# Mutating a minibinder against a molybdopterin synthase subunit

The target is the molybdopterin synthase sulfur carrier subunit from Erythrobacteraceae.

Target sequence: MKQGIRIVYLGRLAEVAGKPESEIGSSFGELDWPDILAVLDNHVADGLADAVRDERVKVALNGAVLADRESLVARNGDEVAFLPPVSGG

Starting binder: QLHRPLNPEEERVFQILLPRYVTPEEFDRYMGEMRRLKERYAEGGRLDEAVLARNPEAAREYDALMREVVARVQAVRARERAAR

Predicted complex (target, then binder):
Amino acid sequence: MKQGIRIVYLGRLAEVAGKPESEIGSSFGELDWPDILAVLDNHVADGLADAVRDERVKVALNGAVLADRESLVARNGDEVAFLPPVSGG
Amino acid sequence: QLHRPLNPEEERVFQILLPRYVTPEEFDRYMGEMRRLKERYAEGGRLDEAVLARNPEAAREYDALMREVVARVQAVRARERAAR
Repeated sequence: MKQGIRIVYLGRLAEVAGKPESEIGSSFGELDWPDILAVLDNHVADGLADAVRDERVKVALNGAVLADRESLVARNGDEVAFLPPVSGG
Repeated sequence: QLHRPLNPEEERVFQILLPRYVTPEEFDRYMGEMRRLKERYAEGGRLDEAVLARNPEAAREYDALMREVVARVQAVRARERAAR
């Protein structure tokens, strides 16, 4: 039985991550926003957490863009997508 | 209903996250207690399913440690939610 949080990196974030997505297991049963950042920084790729911290990056939980990404709580079986800004650059 | 052992990736993620929830002293205690269990029951290797299945005492000690840690994580999360 697959028990993880799927993290999807869109646009340039996939290149920073070095992959289009990750699956992260958690024995805590859930990960909040600071947990996700810590995992990106320490487990996925250098510079990824900093790229995602850019306040212009949107976060979608199971396809729904969050009005306040700092309220994110993801559980095993959820999908978290990071959407970079689309304006030039 | 005892805690099952973490695989290596899960253990690494757990150790990355735990410092958000415990003091440095508590983290060192967790690492020391886990090291002691690994030395006693796994010859310094991992506490995997086979080790815990062969050693019910190890399974209970591991479960007690995990329950203590999980309770602390839940308490901190509850405090953070109340502060919002």

Every structure and binding outcome here is a computed prediction, not a measurement.

## A to R at position 59, R to M at position 77

Q: In the starting binder, our first parent, A59 has no steady target contact, while R77 hydrogen-bonds to the target's E30 backbone and salt-bridges its D35. Do these mutations compromise predicted binding?

A: No, they strengthen it, and this design becomes the parent. M77 packs against target F28 and E30, and binder R12 gains contacts with target N42 and H43. Nonpolar packing around F28 may help, though neither mutation is tested alone.

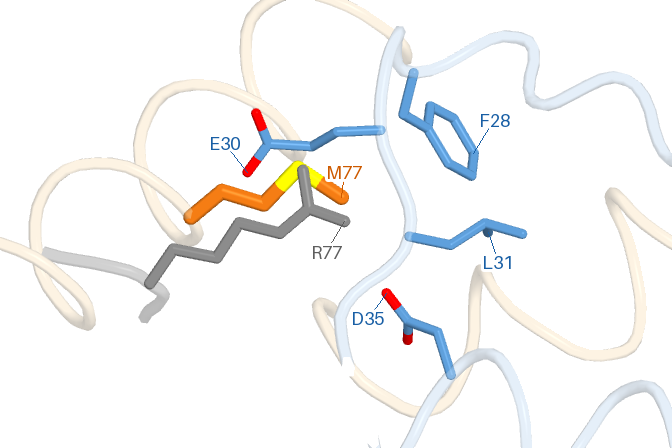
R to M at position 77 (old side chain gray, new orange), with target F28, E30 and D35 in blue. Dashes in these pictures mark polar contacts in a single prediction; the discussion ignores those that don't recur across predictions.

## R to Y at position 4, K to H at position 38, R to E at position 79

Q: Suppose someone swaps these residues, none in steady contact with the target. Is that a predicted upgrade for binding?

A: No, a large downgrade. The binder cannot be placed reliably, which the parent's contacts do not explain.

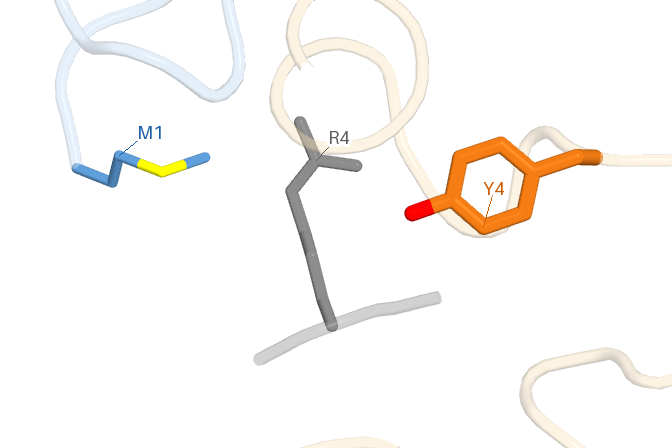
R to Y at position 4, overlaid on the parent's pose, with target M1.

## H to L at position 3, R to A at position 79

Q: Neither original residue steadily touches the target. Do these mutations leave it bound more firmly in the model?

A: No, far less firmly, with no dependable pose. Binder R79 is again replaced, so it may matter indirectly.

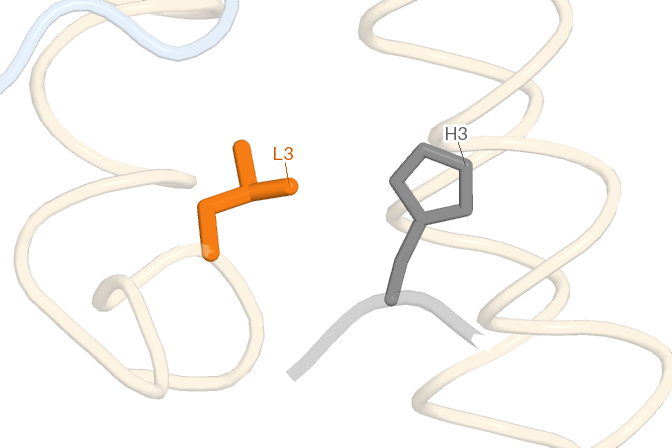
H to L at position 3, overlaid on the parent's pose.

## R to E at position 12, R to A at position 79

Q: Binder R12 hydrogen-bonds to the target's N42 backbone and touches its H43; R79 has no steady partner. Does this pair tighten or loosen the modelled complex?

A: It loosens it greatly, leaving the pose uncertain. Losing R79 is again a suspect, though this design cannot separate the mutations.

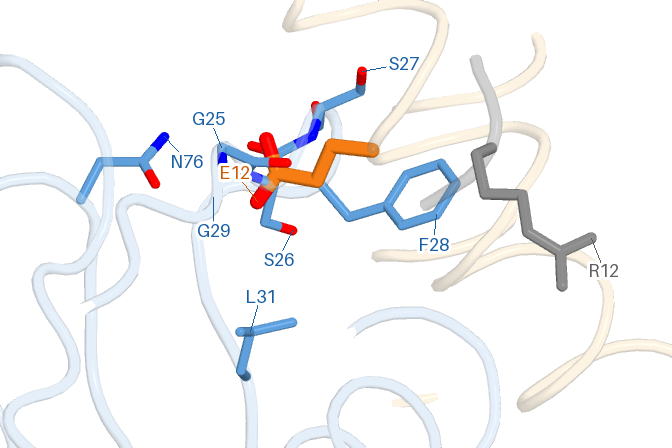
R to E at position 12, overlaid on the parent's pose, with target S26, S27 and F28.

## F to I at position 14, I to K at position 16

Q: Binder F14 rests on target S27 and F28, and binder I16 on target A38, V39, N42 and H43. Do the mutations compromise predicted binding?

A: Yes, severely, and no clear pose emerges. Removing a ring and adding a charge may each spoil nonpolar packing.

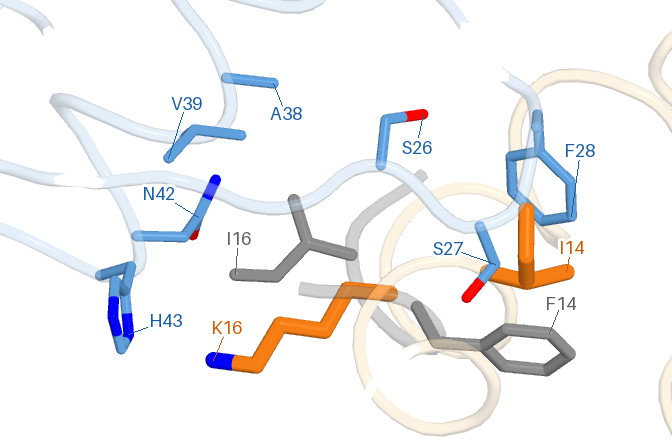
F to I at position 14 and I to K at position 16, overlaid on the parent's pose, with target F28, V39 and H43.

## L to F at position 17, V to K at position 73

Q: Binder L17 nestles among target F28, L31, D35 and V39, and binder V73 also meets F28. Would these swaps upgrade predicted binding?

A: No, they are a steep downgrade, without a trustworthy pose. Phenylalanine may crowd the site, and lysine may bring charge into a greasy patch.

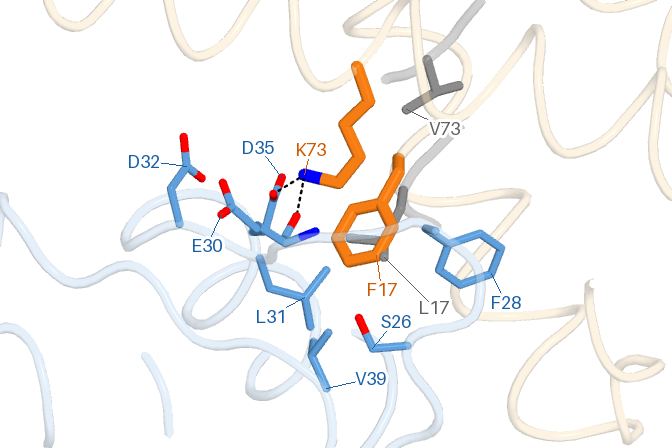
L to F at position 17 and V to K at position 73, with target F28, L31, D35 and V39.

## H to L at position 3, R to E at position 12, M to F at position 34

Q: Of these binder residues, only R12 steadily touches the target, at N42 and H43. Is this design predicted to hold on more firmly than the parent?

A: Yes, more firmly, and all three mutations carry forward. E12 hydrogen-bonds to target H43, while L3 and F34 make no steady contact. Binder E80 also no longer sits near the like-charged target D32. Either shift could help.

Since L3 and E12 are tolerated here, losing R79 more likely explains their earlier setbacks, unless F34 compensates.

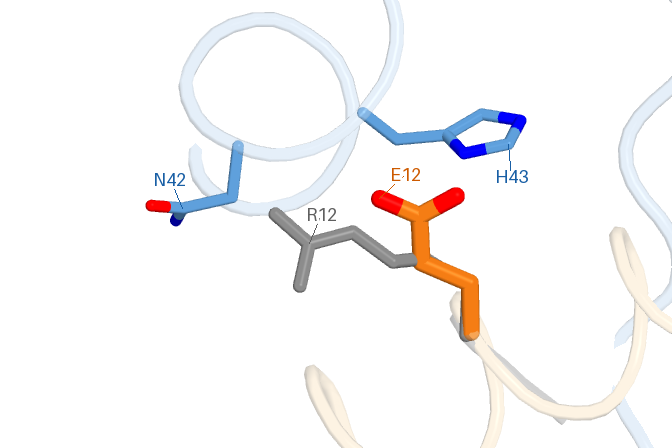
R to E at position 12, with target N42 and H43.

## K to H at position 38, A to E at position 50

Q: Binder K38 and A50 lack steady target contacts. Do these mutations tighten or loosen the modelled complex?

A: Neither; it is about the same, so the parent stays. The new residues also make no steady contact, which probably explains the result.

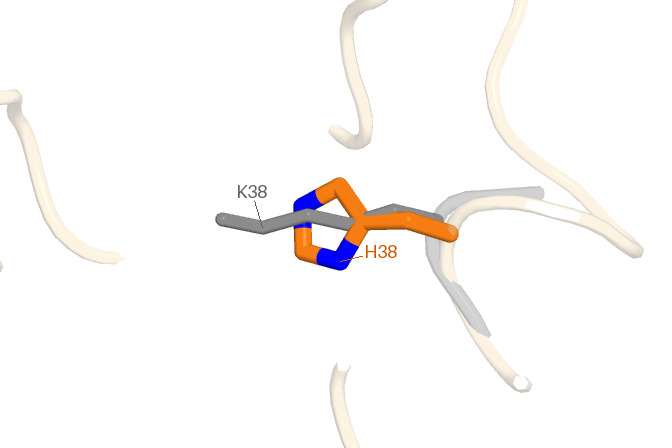
K to H at position 38.

## F to M at position 14, Q to F at position 74

Q: Binder F14 lies against target S27 and F28, and binder Q74 hydrogen-bonds to the F28 backbone. Does replacing them compromise predicted binding?

A: Yes, badly, and the placement becomes unreliable. Phenylalanine's side chain cannot make that hydrogen bond, and methionine lacks a flat ring; either could be responsible.

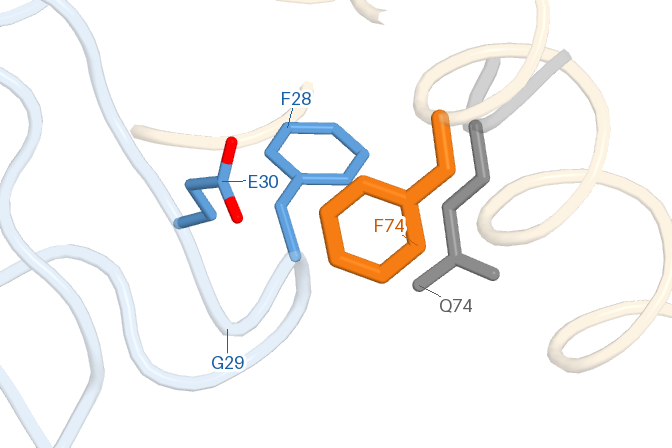
Q to F at position 74, with target F28, G29 and E30.

## F to Y at position 14, Y to E at position 21

Q: Binder F14 touches target S27 and F28, while binder Y21 hydrogen-bonds to target D35. Would these swaps be a predicted upgrade?

A: No, a major downgrade, with no settled pose. D35 may repel the glutamate, and the added hydroxyl at position 14 may fit poorly.

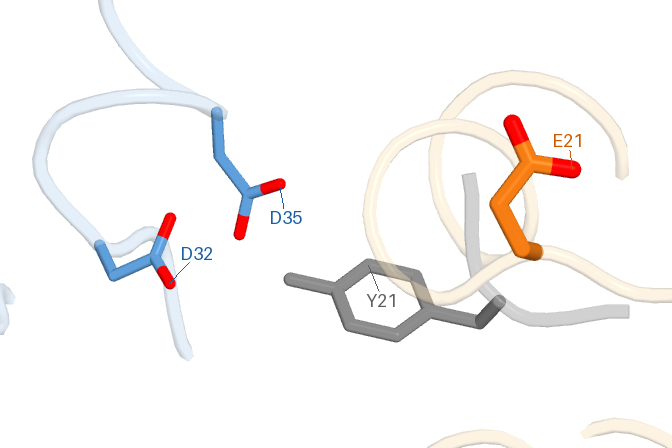
Y to E at position 21, overlaid on the parent's pose, with target D32 and D35.

## V to S at position 13, V to S at position 70

Q: Binder V13 meets target I24 and H43, and binder V70 meets target F28. Do serines leave the target bound more firmly in the model?

A: No, much less firmly, and the pose is unresolved. Small, polar serine probably cannot replace valine's hydrophobic packing at one or both sites.

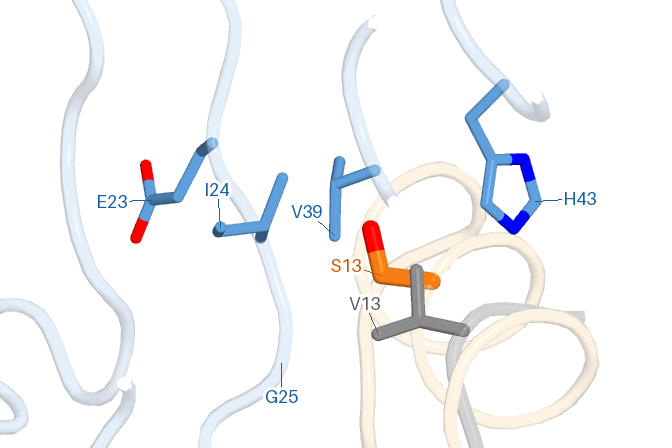
V to S at position 13, with target I24, V39 and H43.

## F to W at position 14, R to V at position 81

Q: Binder F14 contacts target S27 and F28, and binder R81 salt-bridges target E30. Does this pair tighten or loosen the computed complex?

A: It loosens it sharply, leaving no reliable arrangement. Valine cannot form the salt bridge, and tryptophan may be too bulky.

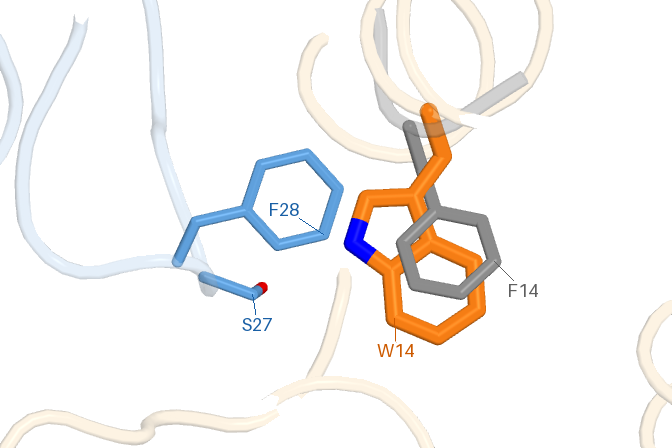
F to W at position 14, with target S27 and F28.

## L to M at position 18, R to F at position 81

Q: Binder L18 leans on target F28, and binder R81 pairs with target E30. Do these mutations compromise predicted binding?

A: Yes, heavily, and the docking is uncertain. Losing positive charge beside an acidic loop is a plausible cause, though M18 may contribute.

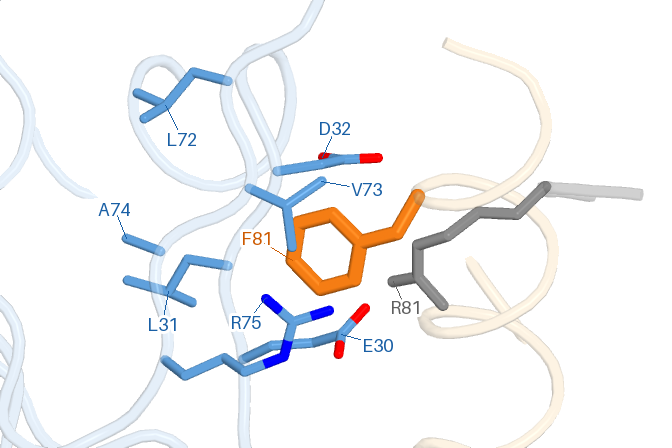
R to F at position 81, overlaid on the parent's pose, with target E30, L31 and D32.

## P to K at position 19, A to E at position 50

Q: Suppose someone swaps these two residues, neither steadily touching the target. Is that an upgrade for predicted binding?

A: Yes, an upgrade, and the new parent. Neither new residue makes steady contact, but the interface shifts. Binder V13 and L17 gain packing with target V39, and binder R20 with target A38. Binder L18 leaves target F28, while target E30 loses its packing with M77 and its salt bridge with R81.

Removing proline may relax the binder's first helix, although that mutation is not isolated.

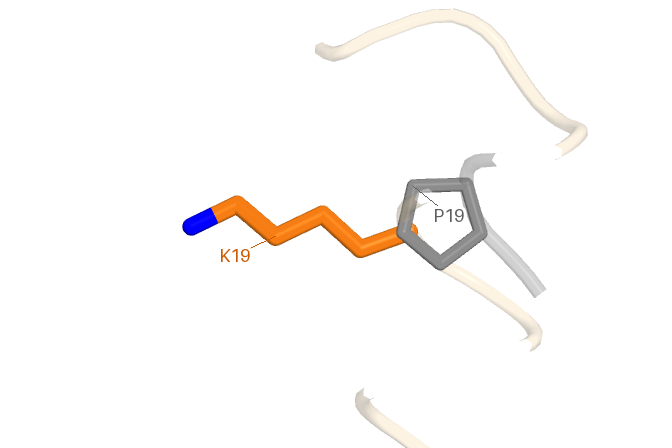
P to K at position 19.

## V to L at position 13, R to Y at position 81

Q: Binder V13 touches target V39 and H43. Binder R81 now salt-bridges target D32 and D35 and hydrogen-bonds to the E30 backbone. Is the target held more firmly in the model after these mutations?

A: No, far less firmly, with no convincing pose. Tyrosine cannot keep those salt bridges, and leucine may overfill valine's space.

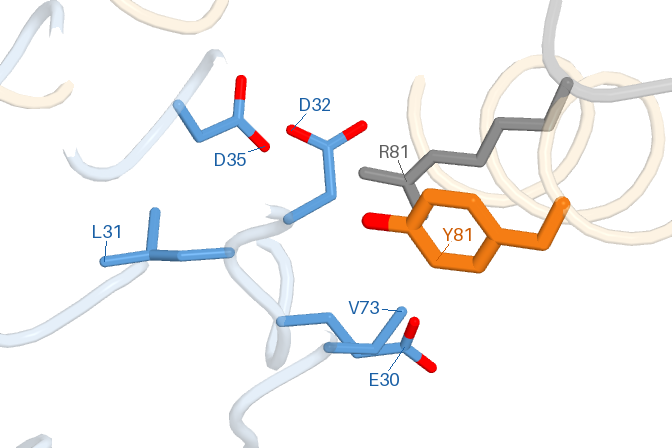
R to Y at position 81, with target E30, D32 and D35.

## E to Q at position 9, E to D at position 12

Q: Both binder glutamates touch target H43, and E12 hydrogen-bonds to it. Do these mutations tighten or loosen the modelled complex?

A: Neither; it is essentially unchanged, and the parent stays. Both new residues preserve the H43 contacts, which may explain the tie. Q9 adds a hydrogen bond to the target's E23 backbone without evident benefit.

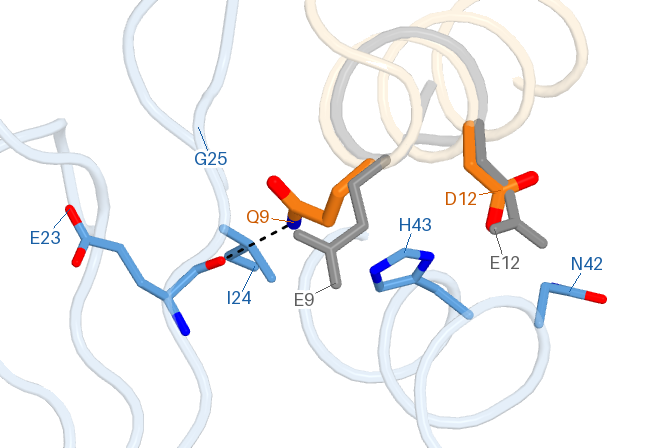
E to Q at position 9 and E to D at position 12, with target E23 and H43.

## The resulting design

The best design is predicted to bind far better than the start. It carries the new residues L3, E12, K19, F34, E50, R59 and M77.

Final binder: QLLRPLNPEEEEVFQILLKRYVTPEEFDRYMGEFRRLKERYAEGGRLDEEVLARNPEARREYDALMREVVARVQAVMARERAAR

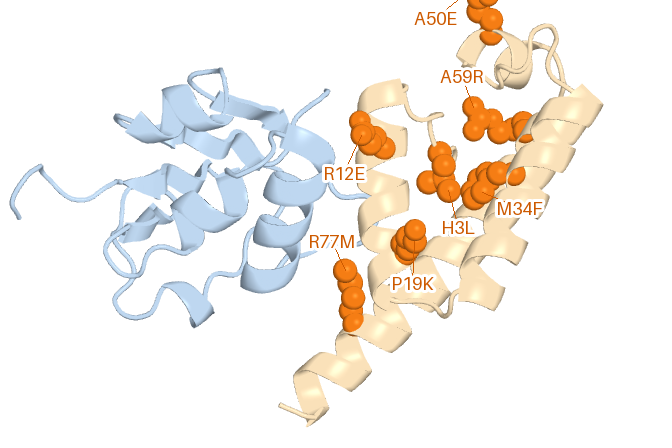
The final complex, with the target pale blue, the binder pale orange and changed side chains as orange spheres.

## What this target wants

The predictions favor a hydrophobic cradle around target F28, built from binder F14, L17, V70, V73 and M77, with Q74 hydrogen-bonding to the F28 backbone. Near target H43, they favor branched nonpolar residues at binder positions 13 and 16, and accept either glutamate or aspartate at 12. The target's acidic E30, D32 and D35 suit arginines at binder positions 20 and 81 and a hydrogen-bond donor such as tyrosine at 21.

They disfavor designs that replace binder F14 or R81, put polar or bulkier residues into the nonpolar patches, or place an acid near target D35. Binder R79 also seems worth keeping despite having no steady target contact. Because every design combines mutations, these single-position preferences remain inferences.